# Minibinder variants against a glycerophosphodiester phosphodiesterase family protein

The target, a glycerophosphodiester phosphodiesterase family protein from Pseudomonadota: MTAPLPAWPYSPYIAHRGGGRLAPENTLAAMRVGAAHGFTMFEFDVKLSRDNVEVLLHDDDVDRTSNGHGPAASKTYAELAQLDAGSWYAPQYAGEPVPTFSAVARYALANGIACNVEIKPCPGREAETGAAVARAAAALWQDALPSPLLSS

The starting minibinder, 71 residues long: MPVQLNYLNIKDTPKGRRARKAWEAALEALEENGLEVEALTAEELVKKFPKYLPDSDEDDDNGVIVRERFN

Backbone model:
């Protein structure tokens, strides 16, 4: 590994969890709001469901940002996908689902928006989450530029 | 095209150790697949890309991360 990476290709202004405080965090609705405000880079948090699907969620449990309760690690993606991740923020977002990393990445790629993908593992799943997110990012961005910024 | 992997100022605390573990596994996975990776500490990142600000607990007024500090 001797070749230098290219100059910093990312915007100095990043929409935190998609849309900052303007929309429910870590949702596709938030990504749409961030894009509508002219941001060219998102940041968001990725962890694994019980059945190893990469989903967007900041906290270890679903309580603060959905109508559900308990650890994200105890729930399959099918269970997470049924949660309302929007009403906690405002009624017009009722029914907004917990999205997959893949769905958010596809949205960002289709709209030319760069990503800071934060690896946010559930307790005890650190190595497994890091590897899974890295592999998914490599596959999703394999033919696209700029490559995502992975952070932890 | 290489995926840039970096982590922010990781301290020897339970939270910092968890972040390092995840980061190291991500790096290994990228390298096993033959991808070029530049792994940077927060200090190296700021030195190499002085307009990049490491992720922090600070929020701006609208929850937007400002990744460039004005001098």
């Amino acid at each position: 590994m001797t070749a230098p990476l290219p100059a910093w290709p990312y915007s100095p202004y990043i929409a935190h969890r998609g849309g900052g405080r303007l929309a429910p965090e870590n949702t596709l609705a938030a990504m749409r709001v961030g894009a509508a405000h002219g941001f060219t880079m998102f940041e968001f948090d990725v962890k694994l469901s019980r059945d190893n699907v990469e989903v967007l969620l900041h906290d270890d449990d679903v309580d603060r940002t959905s109508n559900g309760h308990g650890p994200a690690a105890s729930k399959t993606y099918a269970e997470l996908a049924q949660l309302d991740a929007g009403s906690w923020y405002a009624p017009q977002y009722a029914g907004e689902p917990v999205p997959t990393f893949s769905a958010v990445a596809r949205y960002a790629l289709a709209n030319g928006i760069a990503c800071n993908v934060e690896i946010k593992p559930c307790p005890g799943r650190e190595a497994e989450t890091g590897a899974a997110v890295a592999r998914a990012a490599a596959a999703l961005w394999q033919d696209a530029l700029p490559s995502p910024l992975l952070s932890s | 095209m290489p995926v840039q992997l970096n982590y922010l100022n990781i301290k020897d605390t339970p939270k910092g150790r968890r972040a390092r573990k995840a980061w190291e596994a991500a790096l290994e996975a990228l390298e096993e697949n033959g991808l070029e990776v530049e792994a940077l500490t927060a200090e190296e990142l700021v030195k190499k890309f002085p307009k990049y600000l490491p992720d922090s607990d600070e929020d701006d007024d609208n929850g937007v991360i400002v990744r460039e500090r004005f001098n």

The target site includes a proline-rich loop around W8, a strand from Y13 to H16, a terminal strand from L149 to S152, and a helical face from E126 to A138. It also contains polar residues such as R21, E43, H58, E118 and K120. Every structure and binding outcome here comes from computation, with nothing measured. Each design changes the incumbent, the best binder so far.

1. The starting binder has no reliably modelled position on the target, so its first-strand residue Q4 has no contacts to describe. What does Q4F do? The design ranks about the same, and the start remains the incumbent. With phenylalanine in this strand, the binder still cannot be placed with confidence, which leaves no contacts to interpret.

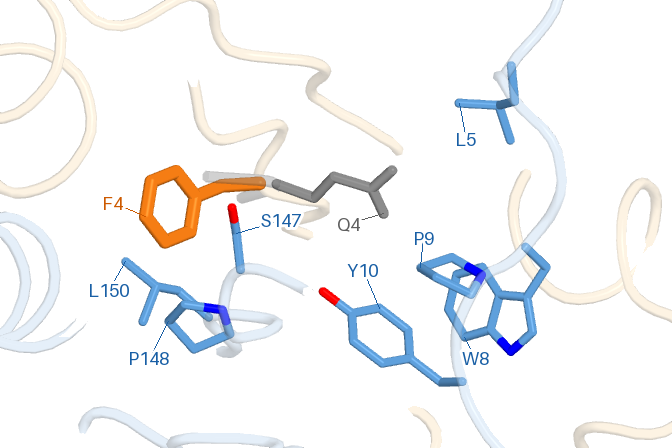
Q4F with target W8, Y10 and L150, showing the old side chain in gray, the new one in orange and target residues in blue. These views use one predicted model apiece and draw its polar contacts as dashes; the text counts only contacts that most of the models share.

2. Binder K51 lies in a loop, likewise without dependable contacts. How does K51V fare? Predicted binding is stronger, and this design becomes the incumbent. The binder now takes a defined position, with V51 against target W8. A compact hydrophobic side chain probably suits the tryptophan ring better than a flexible, charged lysine does.

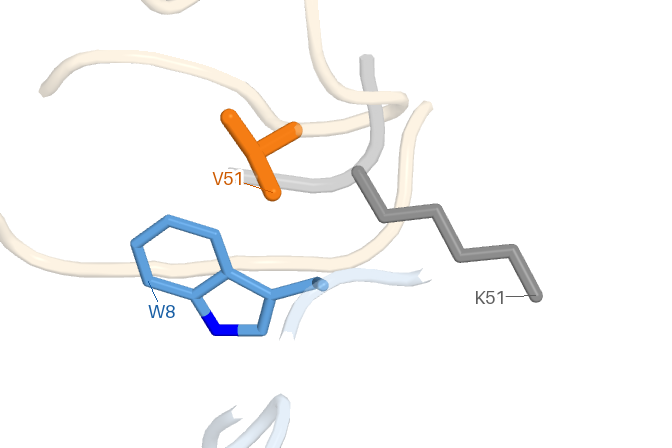
K51V beside target W8.

3. Binder V51 rests against target W8. What happens when V51I adds a carbon? Predicted affinity hardly moves, so valine stays. Isoleucine keeps the W8 contact, and binder P50 now meets target L5. Valine apparently supplies enough hydrophobic surface already.

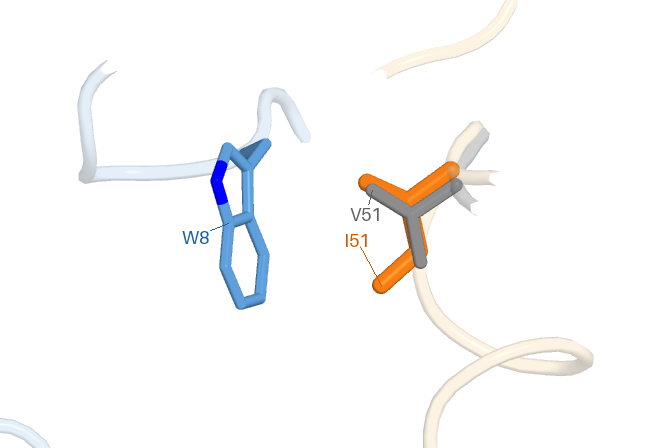
V51I beside target W8.

4. In the binder's second helix, F49 lies along target P6, A7, W8 and P9. What follows from adding a hydroxyl with F49Y? Predicted affinity rises sharply, and the change is kept. Y49 touches target P6, A7 and W8, and the binder shifts. Its Q4 meets target Y10 and forms a backbone hydrogen bond with target L150, while its L5 settles against L150 and its Y7 loses a backbone bond there. The new seating of the first strand may account for the gain, but the hydroxyl has no evident partner to explain it directly.

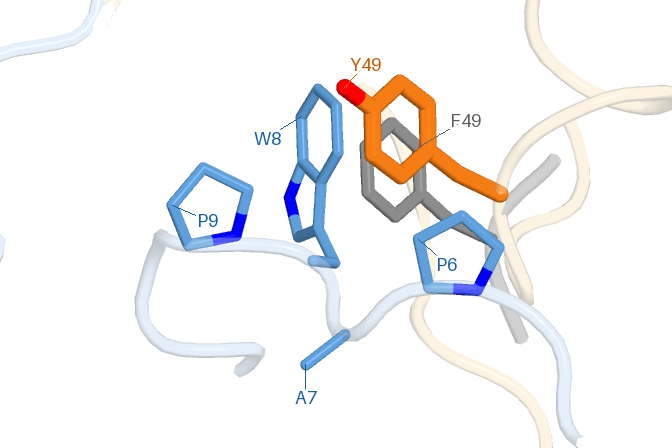
F49Y with target P6, A7, W8 and P9.

5. Binder Y7, in the first strand, only grazes target S152. How does Y7L compare? It is a better predicted binder and takes over as incumbent. L7 fits against S152, binder N9 gains a backbone hydrogen bond to that residue, and binder D60 reaches target H58. Binder D61 gives up its contact with target E118 and its salt bridge to K120, and binder V66 leaves target W8. The smaller leucine may let the strand close in on the target's chain end.

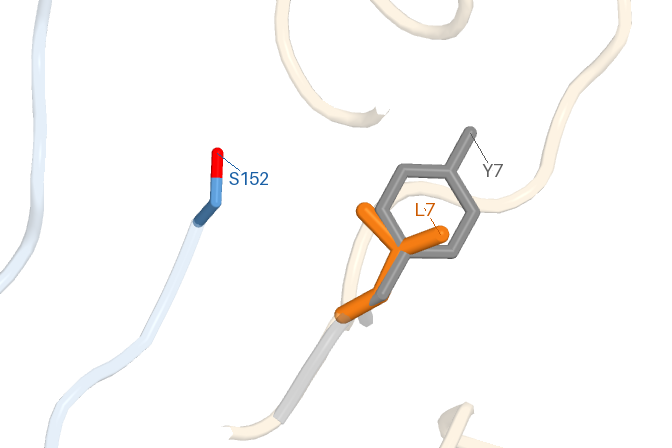
Y7L beside target S152.

6. Binder L5, in the first strand, contacts target L150, while binder Y49 covers target P6, A7 and W8. Where does L5W/Y49L rank? It ranks far lower and is dropped. W5 spreads across target A137, A138, W141, S147, P148 and L150, whereas L49 retains only W8. The binder shifts, bringing its Y52 to target I14, but its M1 leaves target P9, and its Q4 and N6 lose backbone bonds to target L150 and S152, respectively. Disturbed strand pairing and reduced loop coverage are both plausible causes, and neither change can be blamed alone.

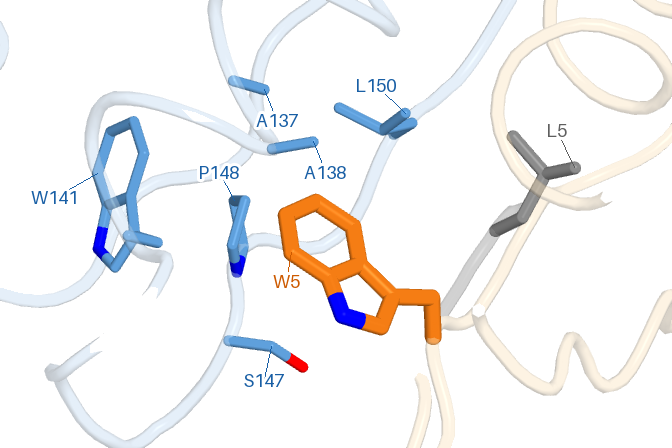
L5W with target A137, A138, W141 and L150, the old binder overlaid on the new pose.

7. Binder L7 sits against target S152, and binder V51 against target W8. What is the effect of L7P/V51I? Predicted binding is much weaker, so the incumbent stands. I51 still touches W8 and binder Q4 picks up target L149, but P7 makes no lasting contact, and binder N6, L8 and N9 lose their backbone bonds to S152. Since V51I alone is neutral in design 3, proline is the likely cause: it lacks an amide hydrogen and constrains the backbone in a way that fits strands poorly.

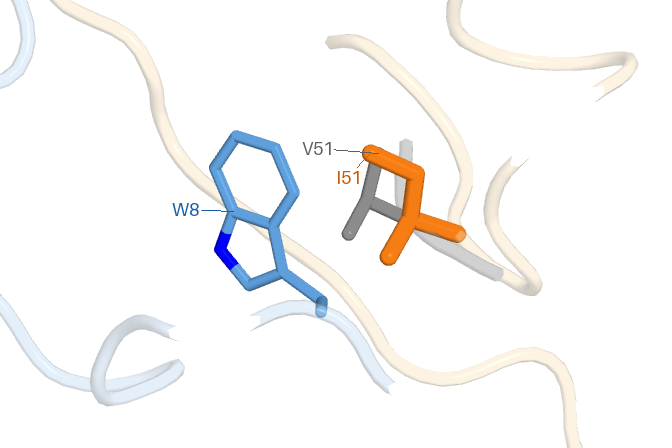
The V51I change in design 7, with target W8.

8. At the binder's amino terminus, M1 touches target P9, and in its first helix, A19 contacts target S152 and hydrogen-bonds to it through the backbone. What does M1R/A19R do? The pair is predicted to impair binding and is not kept. Both arginines preserve the old contacts, and binder V3 gains target L150. R19 adds a salt bridge to target E118 but also approaches the positive target K120. Repulsion or crowding could outweigh that bridge, although the effect of M1R cannot be separated out.

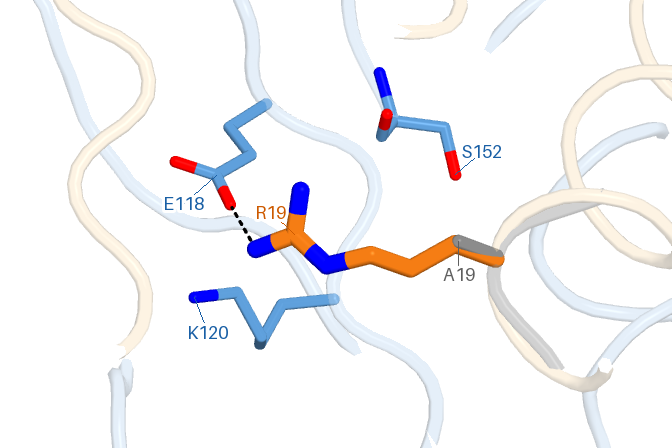
A19R with target E118, K120 and S152.

9. Binder Q4 now touches target Y10 and pairs with the backbone of target L150. How does Q4F fare in this setting? Predicted affinity falls, and glutamine stays. F4 lies against target A137, A138, S147, P148 and L150, and the binder shifts, separating its P50 from target L5 and its D60 from target H58. The ring seems to draw the binder toward another patch at the expense of an established fit, which design 1 does not have to lose.

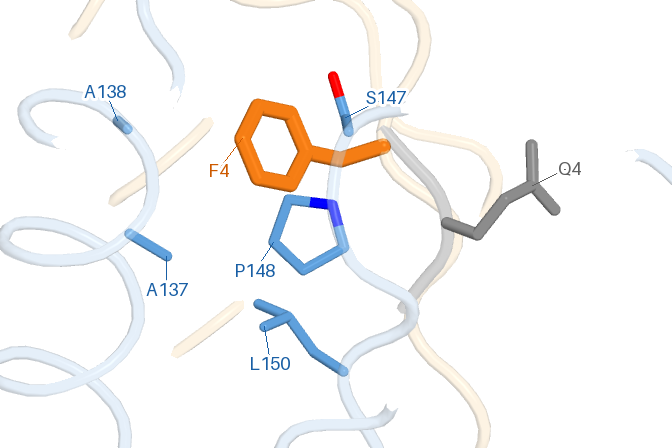
Q4F with target A137, A138, P148 and L150, the old binder overlaid on the new pose.

10. Binder loop residues P50 and R67 make only glancing contact with target L5 and P12, respectively. What comes of P50G/R67V? The design ranks higher, and both changes carry forward. G50 still just brushes L5, while V67 nestles against P12 and forms a backbone hydrogen bond with it. In the shifted complex, binder L53 meets target L149 and binder S56 bonds to target H16. However, binder D55 nears the like-charged target E118, binder R18 loses its salt bridge to target E126, and binder D60 leaves target H58. Valine's preference for an extended backbone and glycine's flexibility could each help, but neither is tested alone.

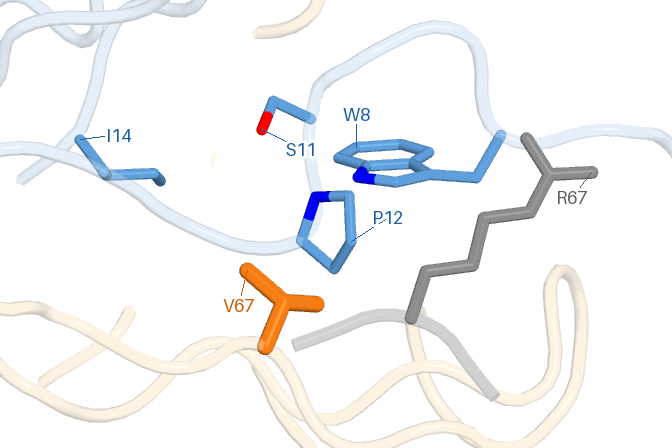
R67V with target W8, S11, P12 and I14, the old binder overlaid on the new pose.

11. Binder L7 still contacts target S152. What if L7Y restores the starting residue? The result is a poorer predicted binder, so leucine remains. Y7 touches target S151 and makes backbone bonds with target L150 and S152, while binder Q4 loses contact with target W8. In line with design 5, the larger ring may seat the strand less well despite those bonds.

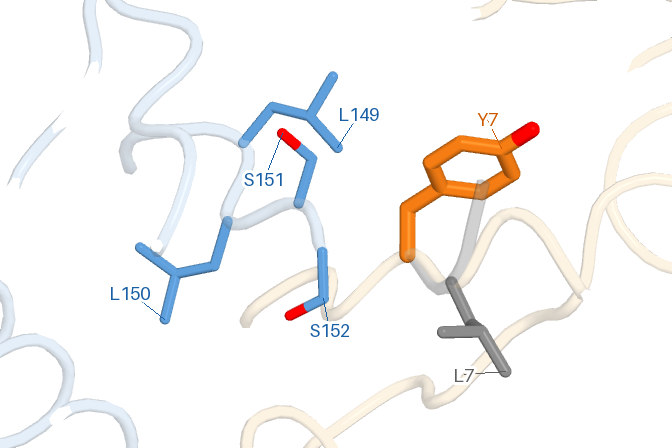
L7Y with target L149, L150, S151 and S152.

12. Binder A22, in the first helix, sits against target E126. How does A22D affect the complex? Predicted affinity falls steeply, and alanine is retained. D22 contacts target I119, P121 and E126 and hydrogen-bonds to target S152. The binder's first strand makes new contacts with target S147, P148 and L150, but its Q4 loses target W8 and the backbone bond to L150, and its M1 loses target P9. A larger, negative side chain confined beside a glutamate probably costs more than the new contacts return.

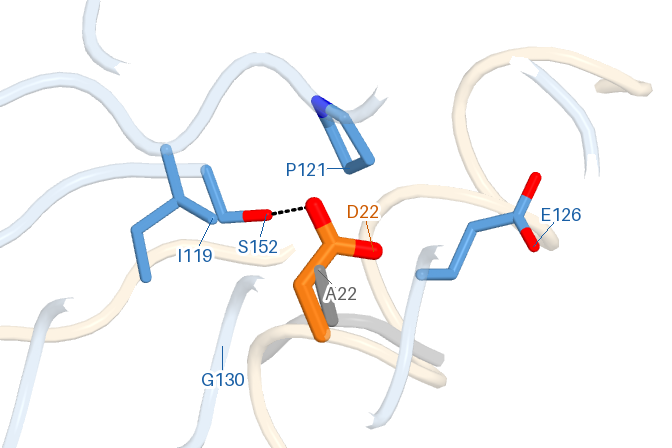
A22D with target I119, P121, E126, G130 and S152.

13. Binder V51 continues to lean on target W8. Where does V51L place the design? It ranks about level with the incumbent, which keeps valine. Leucine touches the same tryptophan. Together with the isoleucine result, this suggests that hydrophobic character matters more here than the exact branching.

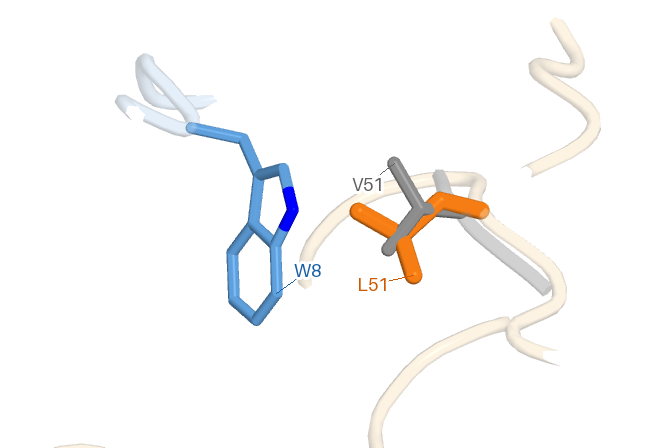
V51L beside target W8.

14. Binder K21, in the first helix, lies against target E126. What does the charge reversal K21E do? Predicted binding is essentially unchanged, and lysine stays. E21 keeps the contact despite the like charges, while binder R18 regains its salt bridge to E126 and bonds to the backbone of target P121. These gains may offset the repulsion.

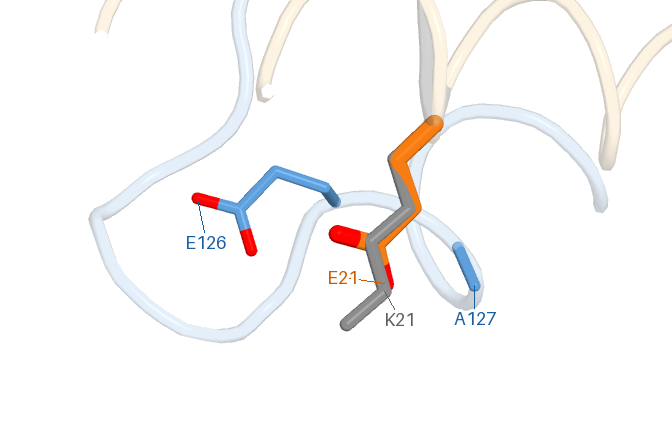
K21E with target E126 and A127.

15. Binder N6, in the first strand, pairs through its backbone with target L150 and S152. What happens when N6G removes the side chain? Predicted binding is weaker, and the incumbent holds. G6 preserves those bonds and binder R18 bridges to target E126, but binder Q4 and L53 lose target W8 and L149, respectively. Glycine probably makes the strand more flexible and so more costly to hold in place.

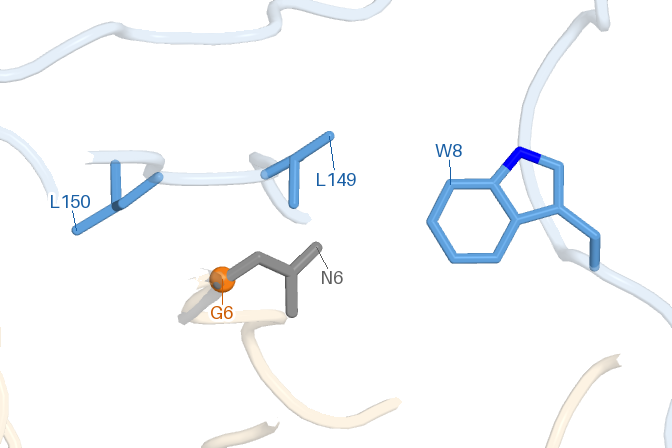
N6G with target W8, L149 and L150.

16. Binder Q4 touches target W8 and Y10 and pairs with target L150, while binder N9, in the loop after the strand, bonds to the backbone of target S152. How does Q4Y/N9I compare? It ranks lower and is set aside. I9 keeps its backbone bond, whereas Y4 moves to target S147, P148 and L150 and bonds to the backbone of target A137. Despite gains elsewhere, including a backbone bond from binder L7 to L150, binder N6 and L7 lose their hold on S152. The resemblance to design 9 suggests that a ring at position 4 displaces the strand, though N9I may contribute.

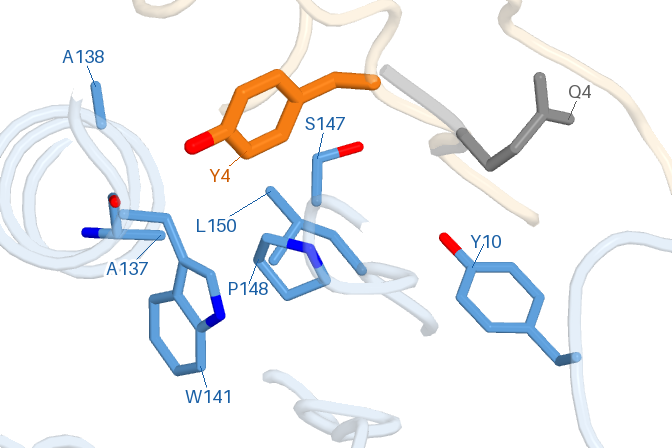
Q4Y with target Y10, A137, S147, P148 and L150.

The best design overall is design 10, which carries Y7L/F49Y/P50G/K51V/R67V and ranks far higher than the start, with a confidently predicted interface: MPVQLNLLNIKDTPKGRRARKAWEAALEALEENGLEVEALTAEELVKKYGVYLPDSDEDDDNGVIVVERFN

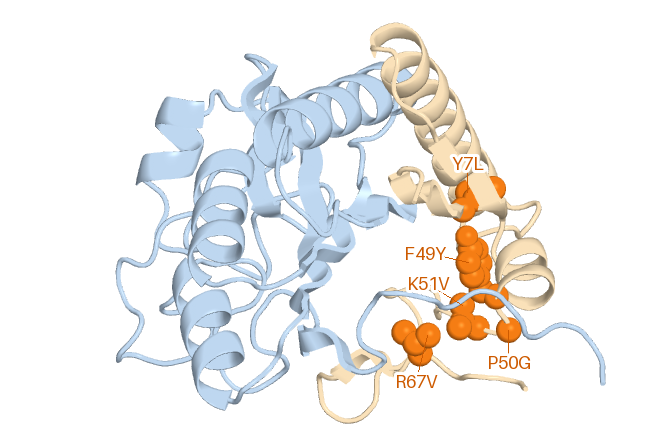
The final complex, with the target pale blue, the binder pale orange and the side chains that differ from the start as orange spheres.

The predictions favor a binder that pairs its backbone with the target in two places: binder Q4, N6, L8 and N9 with target L150 and S152, and binder G63, I65 and V67 with target H16, I14 and P12. In the binder's first strand, they prefer glutamine to an aromatic ring at 4, asparagine to glycine at 6, and leucine to tyrosine or proline at 7. Around target W8, they favor tyrosine at binder position 49 and valine, isoleucine or leucine at 51. Binder G50 and V67 are supported only as a pair.

The binder's first helix lays alanines and L30 along the target helix, with binder E32 bridging to target R135. In a binder loop, D57 and D60 bridge to target K120 and R21, though none of these bridges is tested directly. Binder position 22 is best kept small and uncharged, while 21 tolerates either charge. The combinations L5W/Y49L and M1R/A19R are disfavored, and in general the predictions argue against side chains that gain local contacts while disturbing the strand pairing.